The most distinctive residue of this site is an aspartate in a short loop between two strands of the target, where it can pair with a positive charge. The target is the cell shape determination protein CcmA from Rhodospirillales, a bactofilin, one of a family of bacterial scaffold proteins.

Target sequence: MARSPFAPAQTPATAPMGGVRPAPSRDGGERRTLVVGRGISVQGVVQDAERLVVEGTVEATMINAVELSIAHGGVFKGEVEVEEAEVAGTIDGTLTARHALIVRGTGRVLGTARCRRLQVEDGGQITGRIEMIADLPTSSVE

The binder is a minibinder of 66 residues.

Starting design: MEEVAEFEVDSEDFEEAMEEIAKRGAGRAKKISFKLKPKNKRERRDFINEILKKFGGKYELTIIVE

Predicted starting complex, target first:
Amino acid sequence: MARSPFAPAQTPATAPMGGVRPAPSRDGGERRTLVVGRGISVQGVVQDAERLVVEGTVEATMINAVELSIAHGGVFKGEVEVEEAEVAGTIDGTLTARHALIVRGTGRVLGTARCRRLQVEDGGQITGRIEMIADLPTSSVE
Amino acid sequence: MEEVAEFEVDSEDFEEAMEEIAKRGAGRAKKISFKLKPKNKRERRDFINEILKKFGGKYELTIIVE
Repeated sequence: MARSPFAPAQTPATAPMGGVRPAPSRDGGERRTLVVGRGISVQGVVQDAERLVVEGTVEATMINAVELSIAHGGVFKGEVEVEEAEVAGTIDGTLTARHALIVRGTGRVLGTARCRRLQVEDGGQITGRIEMIADLPTSSVE
Repeated sequence: MEEVAEFEVDSEDFEEAMEEIAKRGAGRAKKISFKLKPKNKRERRDFINEILKKFGGKYELTIIVE
């Protein structure tokens, strides 16, 4: 079913192409996404990605992103700042999840974590310095 | 080797244990390990929130949920 050449959703570059995958349920469409698959190793700086999915190994710095997902078997080392993080693999370094950090049952978080909300599922483990991001008035010093 | 205080905490004694640990400052330990045995998801959330409220930023924490 090759209707994709007519690009019914091409204008919102984040919209689904139609056809093979379900429409995203996210507000405002799809995010610029980087997926590091199993067996792949990446080292460096991630810029302009809004979402990172780690199934392999990443040693990097990524700030001003929205979402981090570390799959079981995935490893992230370095510094990351996102709105939400879901960890089923291993992250070692500095993680800031401005909204929520979710550690799944196979997940391990090591080093420094800053989050507004922390959820650790059965089997999950987090070790290191953990700081809560307080709900501060917007007029406070930052 | 770093000093680690380990605590196993369930729903029966959680609040009492937390107040006692906070009062004593976990002795001389700079790292605190909590093994939590919550009955349900709400209790799990509450245990973690209280741990972070009392000890977050002050100690290196290990939180293990069983």

The structures described here are models, and the outcomes were calculated from them; nothing has been measured at the bench.

That aspartate is Asp122. In the starting model, the binder's Arg44, on helix 2, formed a salt bridge with it, packed on the target's Glu121 and hydrogen-bonded through its side chain to the backbone of Val120. Further along the same helix, the binder's Ile48 and Leu52 covered a greasy patch made by the target's Leu118, Val120, Ile130 and Met132.

The second half of the interface was a strand. Binder residues 60 to 65 lay alongside the target strand that runs from Gly123 to Ile130, and the backbones of Leu61, Ile63 and Val65 hydrogen-bonded to the backbones of Gly128, Ile126, and Gly123 and Gly124. Gly57, in the loop before the strand, made a similar bond with Ile130. Each candidate below changed the running best at one or two positions.

## Candidate 1: A5L

This edit replaced a small alanine on the binder's strand 1 with the larger, greasier leucine. The candidate was a better predicted binder than the starting design and became the running best. Neither Ala5 nor Leu5 had a steady contact with the target, so the gain cannot be traced to the new side chain at the interface. The one recorded difference lay elsewhere: the backbone of the binder's Gly57 gained a hydrogen bond to the target's Arg129.

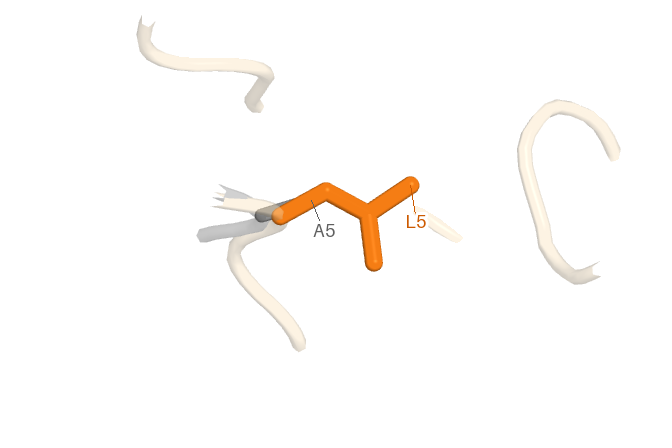
A5L, with the old side chain in gray and the new one in orange; no target residue, which would be blue, is close enough to be drawn. The close-ups each come from a single predicted structure, whose polar contacts are dashed; the text counts only contacts that most of the models share.

## Candidate 2: L52R + T62S

One edit put a charged arginine in place of Leu52 on helix 2, and the other trimmed Thr62 on strand 3 to serine. Together they ranked lower, and the running best stayed as it was. Leu52 had packed on the target's Leu118, Ile130 and Met132, while Thr62 had packed on Thr127 and hydrogen-bonded to it. The new pose was too uncertain to read contacts from. A charge facing a greasy patch is a likely cause, but the pair was never separated.

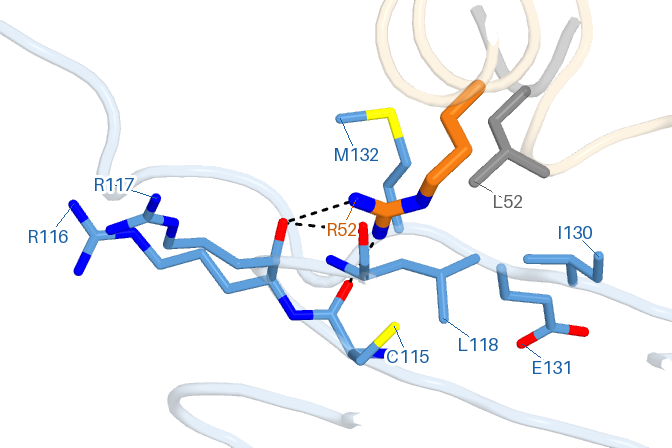
L52R beside the target's Leu118, Ile130 and Met132, with Cys115, Arg116, Arg117 and Glu131 nearby.

## Candidate 3: L52I

Here the same helix position received isoleucine, which is as greasy as leucine but branched differently. Predicted binding was weaker, and the edit was not carried forward. The leucine's contacts with the target's Leu118, Ile130 and Met132 could not be compared with new ones, because the variant's placement was unreliable. Since size and greasiness barely changed, the shape of the side chain probably matters here.

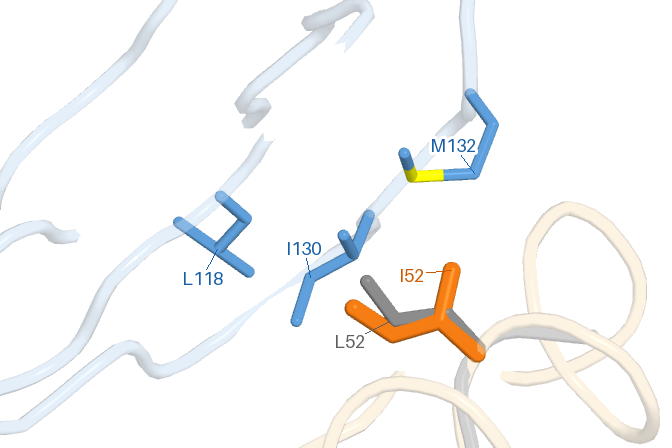
L52I beside the target's Leu118, Ile130 and Met132.

## Candidate 4: R44L

This edit exchanged the arginine on helix 2 for an uncharged leucine. It was expected to hurt badly: the candidate ranked far below the running best, which was kept. Arg44 had bridged to the target's Asp122, packed on Val120 and Glu121, and hydrogen-bonded to the backbone of Val120. Leucine can supply neither the charge nor the hydrogen bond, which probably explains much of the loss, although the model did not settle on a trustworthy pose.

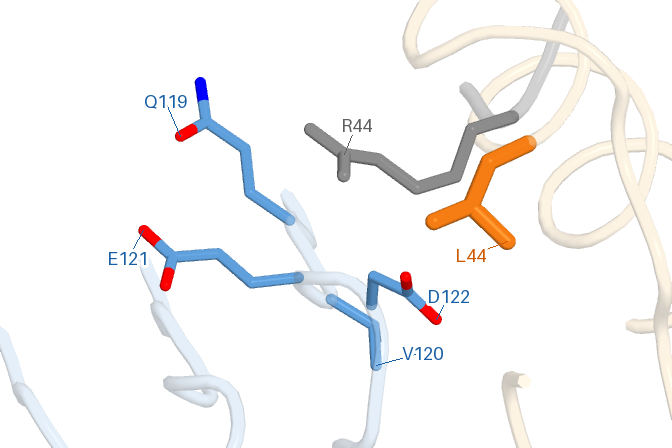
R44L beside the target's Gln119, Val120, Glu121 and Asp122.

## Candidate 5: I63Y

Ile63, in the middle of the binder's strand 3, became tyrosine, a bulkier aromatic residue with a polar hydroxyl. The result was a far poorer predicted binder, and the running best was unchanged. The isoleucine side chain had packed on the target's Ile126 while its backbone bonded to the backbone of the same residue. How tyrosine would sit there was left unresolved. Its extra bulk may not suit the space beside Ile126.

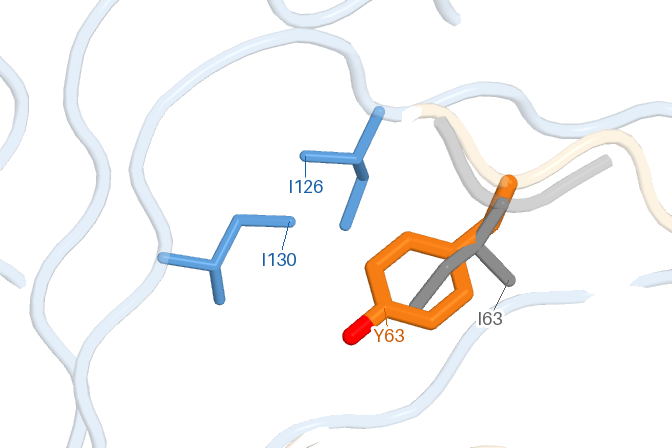
I63Y beside the target's Ile126 and Ile130.

## Candidate 6: L61N + V65Y

Both edits fell on strand 3: leucine to polar asparagine at position 61, and valine to large, aromatic tyrosine at position 65. Predicted binding was far weaker, and neither edit was kept. Leu61 had packed on the target's Ile130, and Val65 on Val120, Glu121 and Asp122, each with backbone bonds to the neighboring target strand. No dependable pose emerged. Lost greasy contact at 61 and added bulk at 65 are both plausible causes, and this candidate cannot tell them apart.

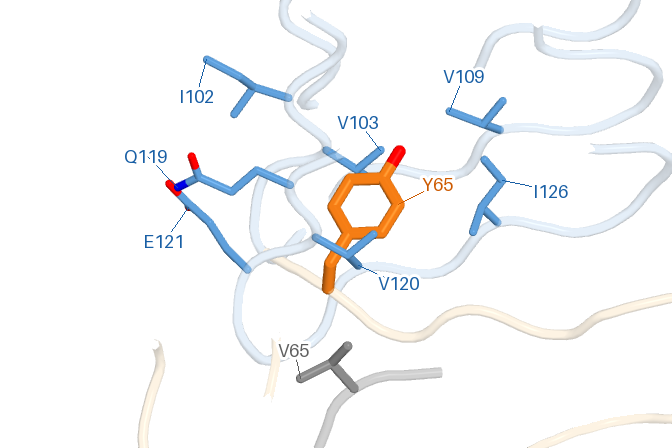
V65Y laid onto the earlier design's pose, beside the target's Val120, Glu121 and Ile126, with Ile102, Val103, Val109 and Gln119 nearby.

## Candidate 7: I63V

Position 63 was tried again, this time with valine, which is one carbon smaller than isoleucine and equally nonpolar. The candidate ranked lower, though not by the wide margin seen with tyrosine, and the running best stood. Ile63 had packed on the target's Ile126, and a shorter side chain would be expected to cover it less well. That remains an inference, as the modelled interface was not firm enough to show the new contacts.

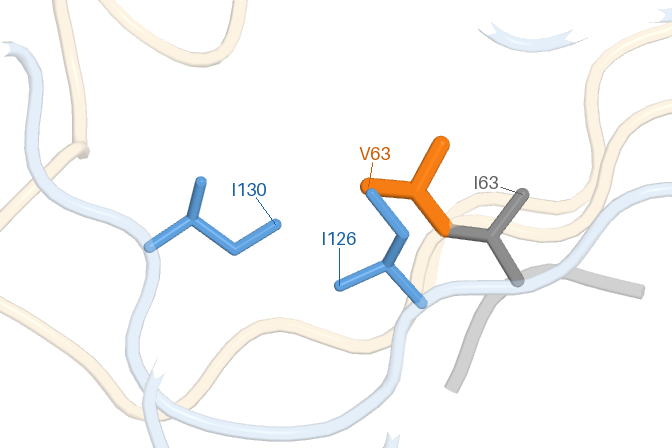
I63V beside the target's Ile126 and Ile130.

## Candidate 8: G56F

In the loop after helix 2, Gly56, which has no side chain, was replaced by the large aromatic phenylalanine. This made a far poorer predicted binder, so the glycine stayed. Gly56 had only brushed the target's Ile130, and little direct contact was therefore at stake. Fitting a large ring into a tight spot is the likelier difficulty, but the variant's position was too unsure to confirm it.

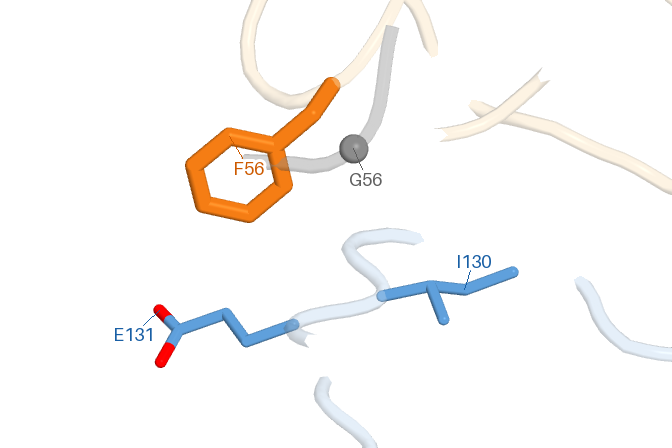
G56F beside the target's Ile130 and Glu131.

## Candidate 9: L61F

The leucine at position 61 on strand 3 gave way to phenylalanine, keeping the greasy character but adding a flat ring. The candidate ranked far lower and was set aside. Leu61 had packed on the target's Ile130 and shared a backbone hydrogen bond with Gly128. No clear arrangement could be read for the phenylalanine. Because it is nonpolar too, its size and shape are the more probable obstacles.

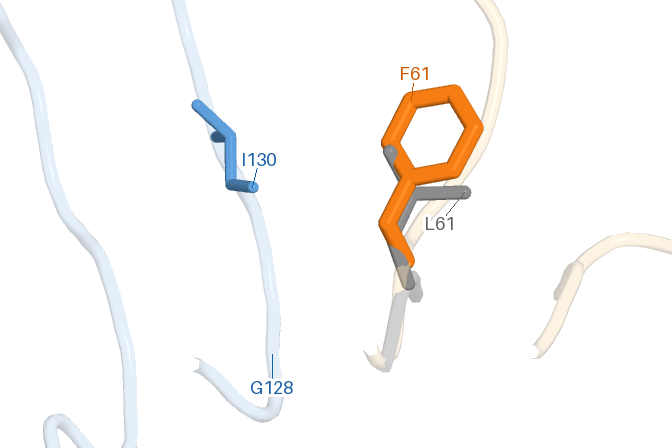
L61F beside the target's Gly128 and Ile130.

## Candidate 10: G57W + I63W

Tryptophan, the largest side chain, was placed at two positions at once: Gly57 in the loop and Ile63 on strand 3. Predicted binding was much weaker, and the running best was retained. Gly57 had made backbone hydrogen bonds to the target's Arg129 and Ile130, and Ile63 had packed on Ile126. Bulk at either position could have disturbed this, but the edits were not tested apart and the pose was poorly defined.

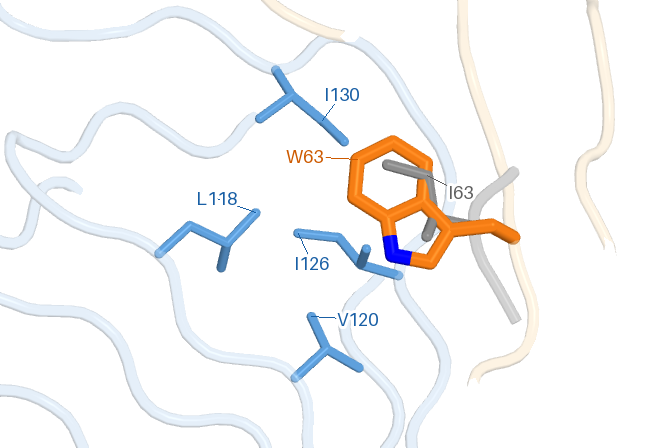
I63W laid onto the earlier design's pose, beside the target's Leu118, Val120, Ile126 and Ile130.

## Candidate 11: L52F + Y59R

Leu52 on helix 2 became phenylalanine, and Tyr59, in the loop before strand 3, became arginine. The pair ranked below the running best and was dropped. Leu52 had packed on the target's Leu118, Ile130 and Met132, whereas Tyr59 had made only slight contact with Gly128 and Arg129. Arginine at 59 would bring a positive charge near the target's own Arg129, and phenylalanine would change the shape at 52. Either could have contributed; the uncertain model does not say which.

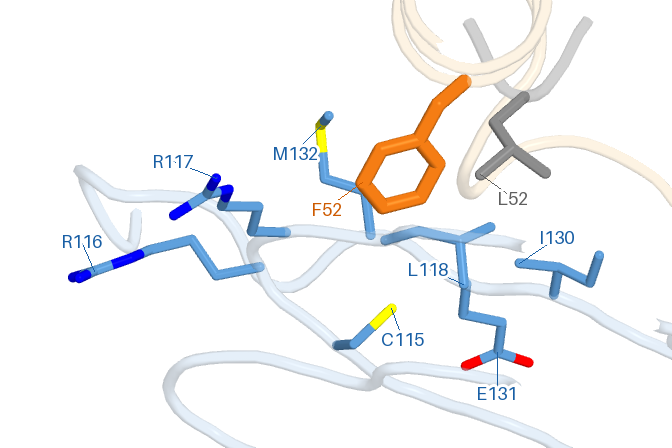
L52F beside the target's Leu118, Ile130 and Met132, with Cys115, Arg116, Arg117 and Glu131 nearby.

## Candidate 12: I48Y

This edit turned Ile48, on helix 2 between Arg44 and Leu52, into tyrosine. The outcome was a far poorer predicted binder, and isoleucine was kept. Ile48 had packed on the target's Leu118 and Val120, both nonpolar. Tyrosine brings a larger ring and a polar hydroxyl to that patch, which may be why it suited the site less well, though its contacts could not be established.

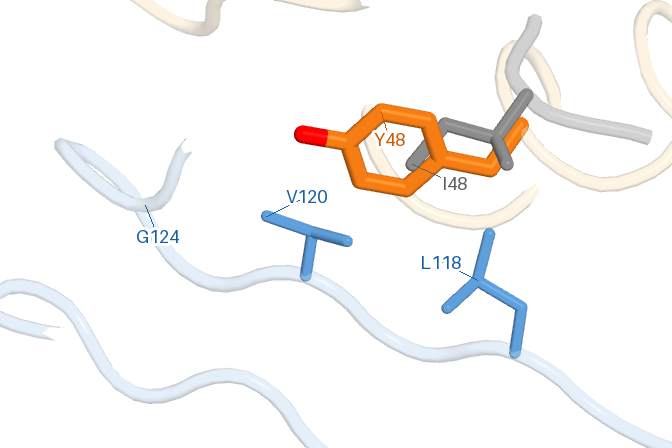
I48Y beside the target's Leu118, Val120 and Gly124.

## Candidate 13: K58D + V65H

Lys58, in the loop before strand 3, became aspartate, reversing its charge, while Val65 near the end of the strand became histidine. Together they were expected to hurt severely, and the running best did not change. Lys58 had made only marginal contact with the target's Arg129. Val65 had packed on Val120, Glu121 and Asp122 and bonded by backbone to Gly123 and Gly124. Replacing that nonpolar side chain with a polar ring is the likelier problem, but the edits were not separated and the pose was unclear.

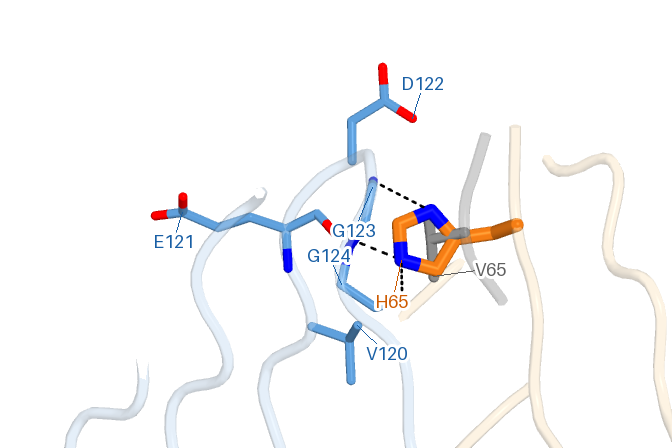
V65H beside the target's Val120, Glu121, Asp122, Gly123 and Gly124.

## Candidate 14: I63K

Lysine, long and positively charged, was put at position 63 on strand 3. The candidate ranked far below the running best, and isoleucine remained. The old side chain had packed on the target's Ile126, a nonpolar neighbor that offers a charge nothing to pair with. That mismatch probably counted against lysine, even though its final position could not be modelled with confidence.

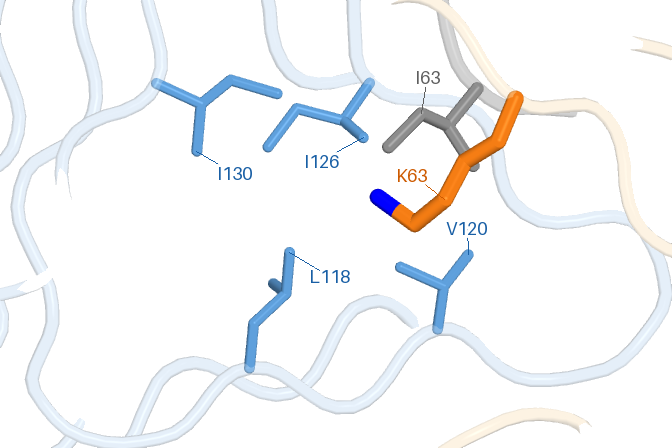
I63K laid onto the earlier design's pose, beside the target's Leu118, Val120, Ile126 and Ile130.

## Candidate 15: I64Q

At the next position on strand 3, Ile64 was changed to glutamine, of similar length but polar. Predicted binding was stronger, and this candidate became the running best. Ile64 had packed on the target's Gln125; Gln64 touched Gln125 and Gly124 only lightly, while the binder's Thr62 now packed on Gln125 as well. A polar side chain may simply be more at ease beside a polar glutamine.

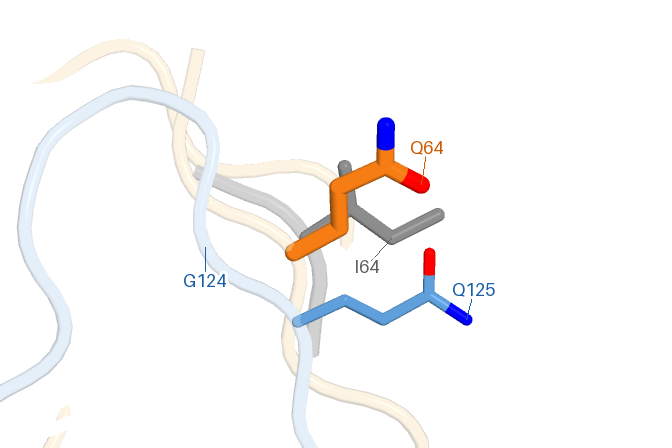
I64Q beside the target's Gly124 and Gln125.

## Candidate 16: R45Q + G56A

Arg45, next to Arg44 on helix 2, became glutamine, and Gly56 in the following loop became alanine. The pair ranked higher and was carried forward. Arg45 had grazed the target's Arg117, a residue of like charge; Gln45 instead used its side chain to hydrogen-bond to the backbone of Leu118. Ala56 kept the faint contact with Ile130 and added one with Met132. The new hydrogen bond is a reasonable explanation, but the two edits share the credit.

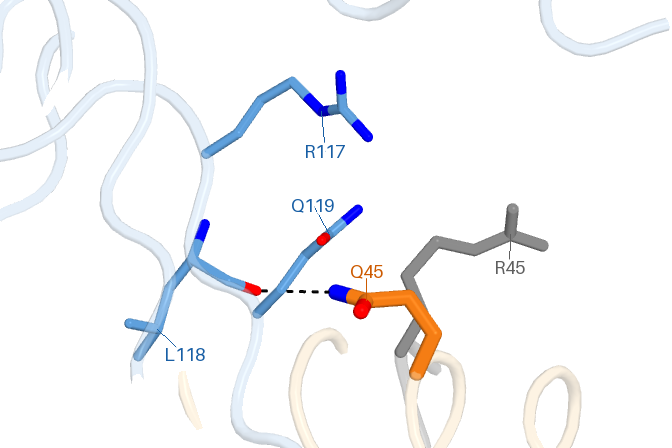
R45Q beside the target's Arg117, Leu118 and Gln119.

## Candidate 17: V65T

Threonine, close to valine in size but carrying a hydroxyl, was tried at position 65. It was a far poorer predicted binder, and valine was kept. The modelled contacts do not account for so large a drop. Thr65 kept the backbone bonds to the target's Gly123 and Gly124, and its side chain gained hydrogen bonds to the backbone of Glu121 and Gly123. It still packed on Val120, but no longer on Glu121 or Asp122. The less greasy side chain may be part of the answer.

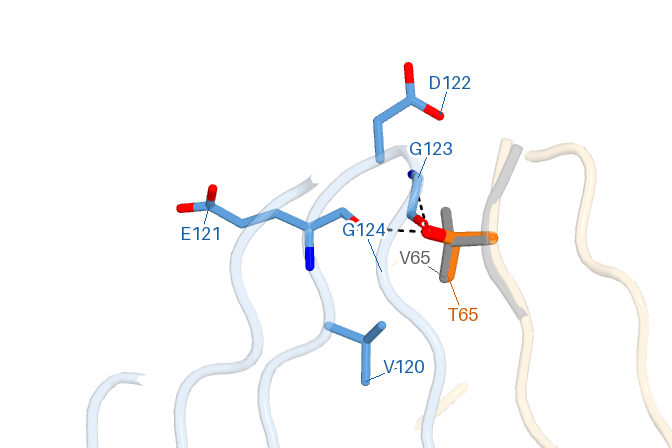
V65T beside the target's Val120, Glu121, Asp122, Gly123 and Gly124.

## Candidate 18: K31H

On the binder's strand 2, Lys31 was replaced by histidine, a shorter side chain with an aromatic ring. The candidate ranked higher and became the running best. Lys31 had made no lasting contact with the target, whereas His31 just reached Thr127. So light a touch is thin evidence for a cause, and the improvement is only partly explained.

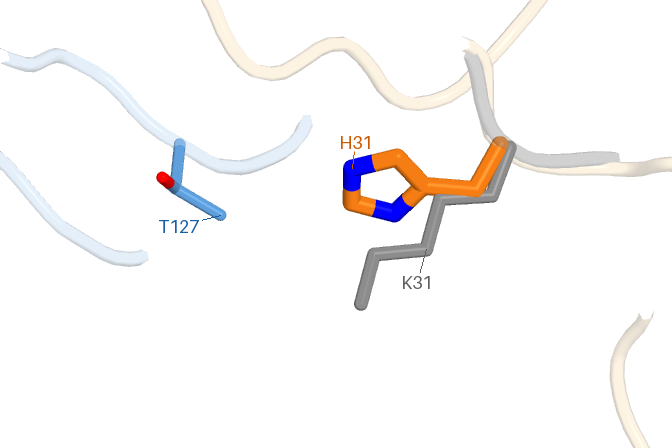
K31H beside the target's Thr127.

## Candidate 19: D13T + E66Q

Both edits removed a negative charge: Asp13 on helix 1 became threonine, and Glu66, the binder's last residue, became glutamine. The pair gave a better predicted binder and was carried forward. Neither residue 13 was in steady contact with the target. Glu66 and Gln66 both lightly touched Asp122 and Gly123, so the contacts did not change. Less repulsion from the acidic Asp122 is a possible reason at 66, but the edits were not tested singly.

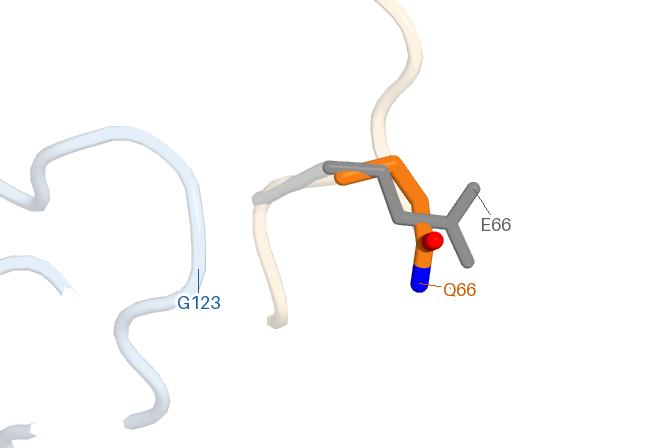
E66Q beside the target's Gly123.

## The overall best

The last candidate was the best overall. It combined A5L, D13T, K31H, R45Q, G56A, I64Q and E66Q, and it was a far better predicted binder than the starting design, with a confidently modelled interface.

Final design: MEEVLEFEVDSETFEEAMEEIAKRGAGRAKHISFKLKPKNKRERQDFINEILKKFAGKYELTIQVQ

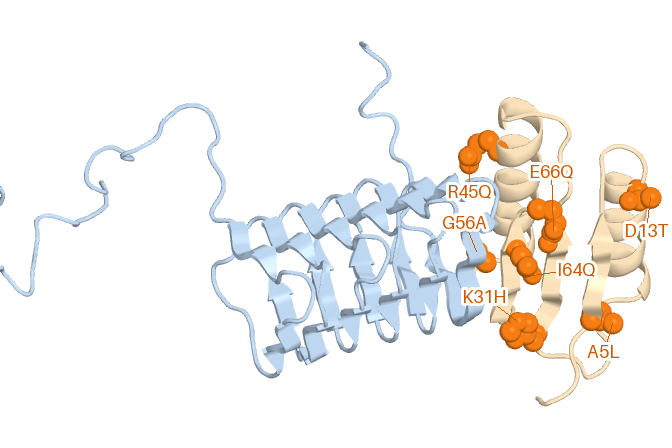
The whole final complex, with the target in pale blue, the binder in pale orange and the side chains that differ from the start as orange spheres.

## What this target wants from a binder

The predictions favor a binder that meets this site with one helix and one strand. On the helix, position 44 calls for a positive charge to face the target's Asp122; losing it to leucine was costly. Positions 48 and 52 need greasy side chains for the patch around Leu118, Val120, Ile130 and Met132. Leucine was favored at 52 even over isoleucine, and tyrosine did poorly at 48.

On the strand, position 63 wants isoleucine against the target's Ile126: smaller valine, bulky tyrosine and charged lysine all ranked lower, as did tryptophan when paired with a second edit. Position 61 favors leucine over phenylalanine, and asparagine also fared badly, though only in a pair. Position 65 favors valine. Even threonine was much worse there, despite keeping most of the contacts, while tyrosine and histidine failed only in company. Position 64, beside Gln125, is different, and there polar glutamine was preferred.

In the loop, a large ring at position 56 is best avoided. Alanine was tolerated there alongside R45Q, an edit that brought a hydrogen bond to the backbone of Leu118. Gly57 bonds through its backbone, and tryptophan there was tried only in a losing pair. At the edges, fewer negative charges near Asp122 may help, but that rests on a single paired result. The gain from A5L, far from any target contact, is a reminder that the interface does not explain everything.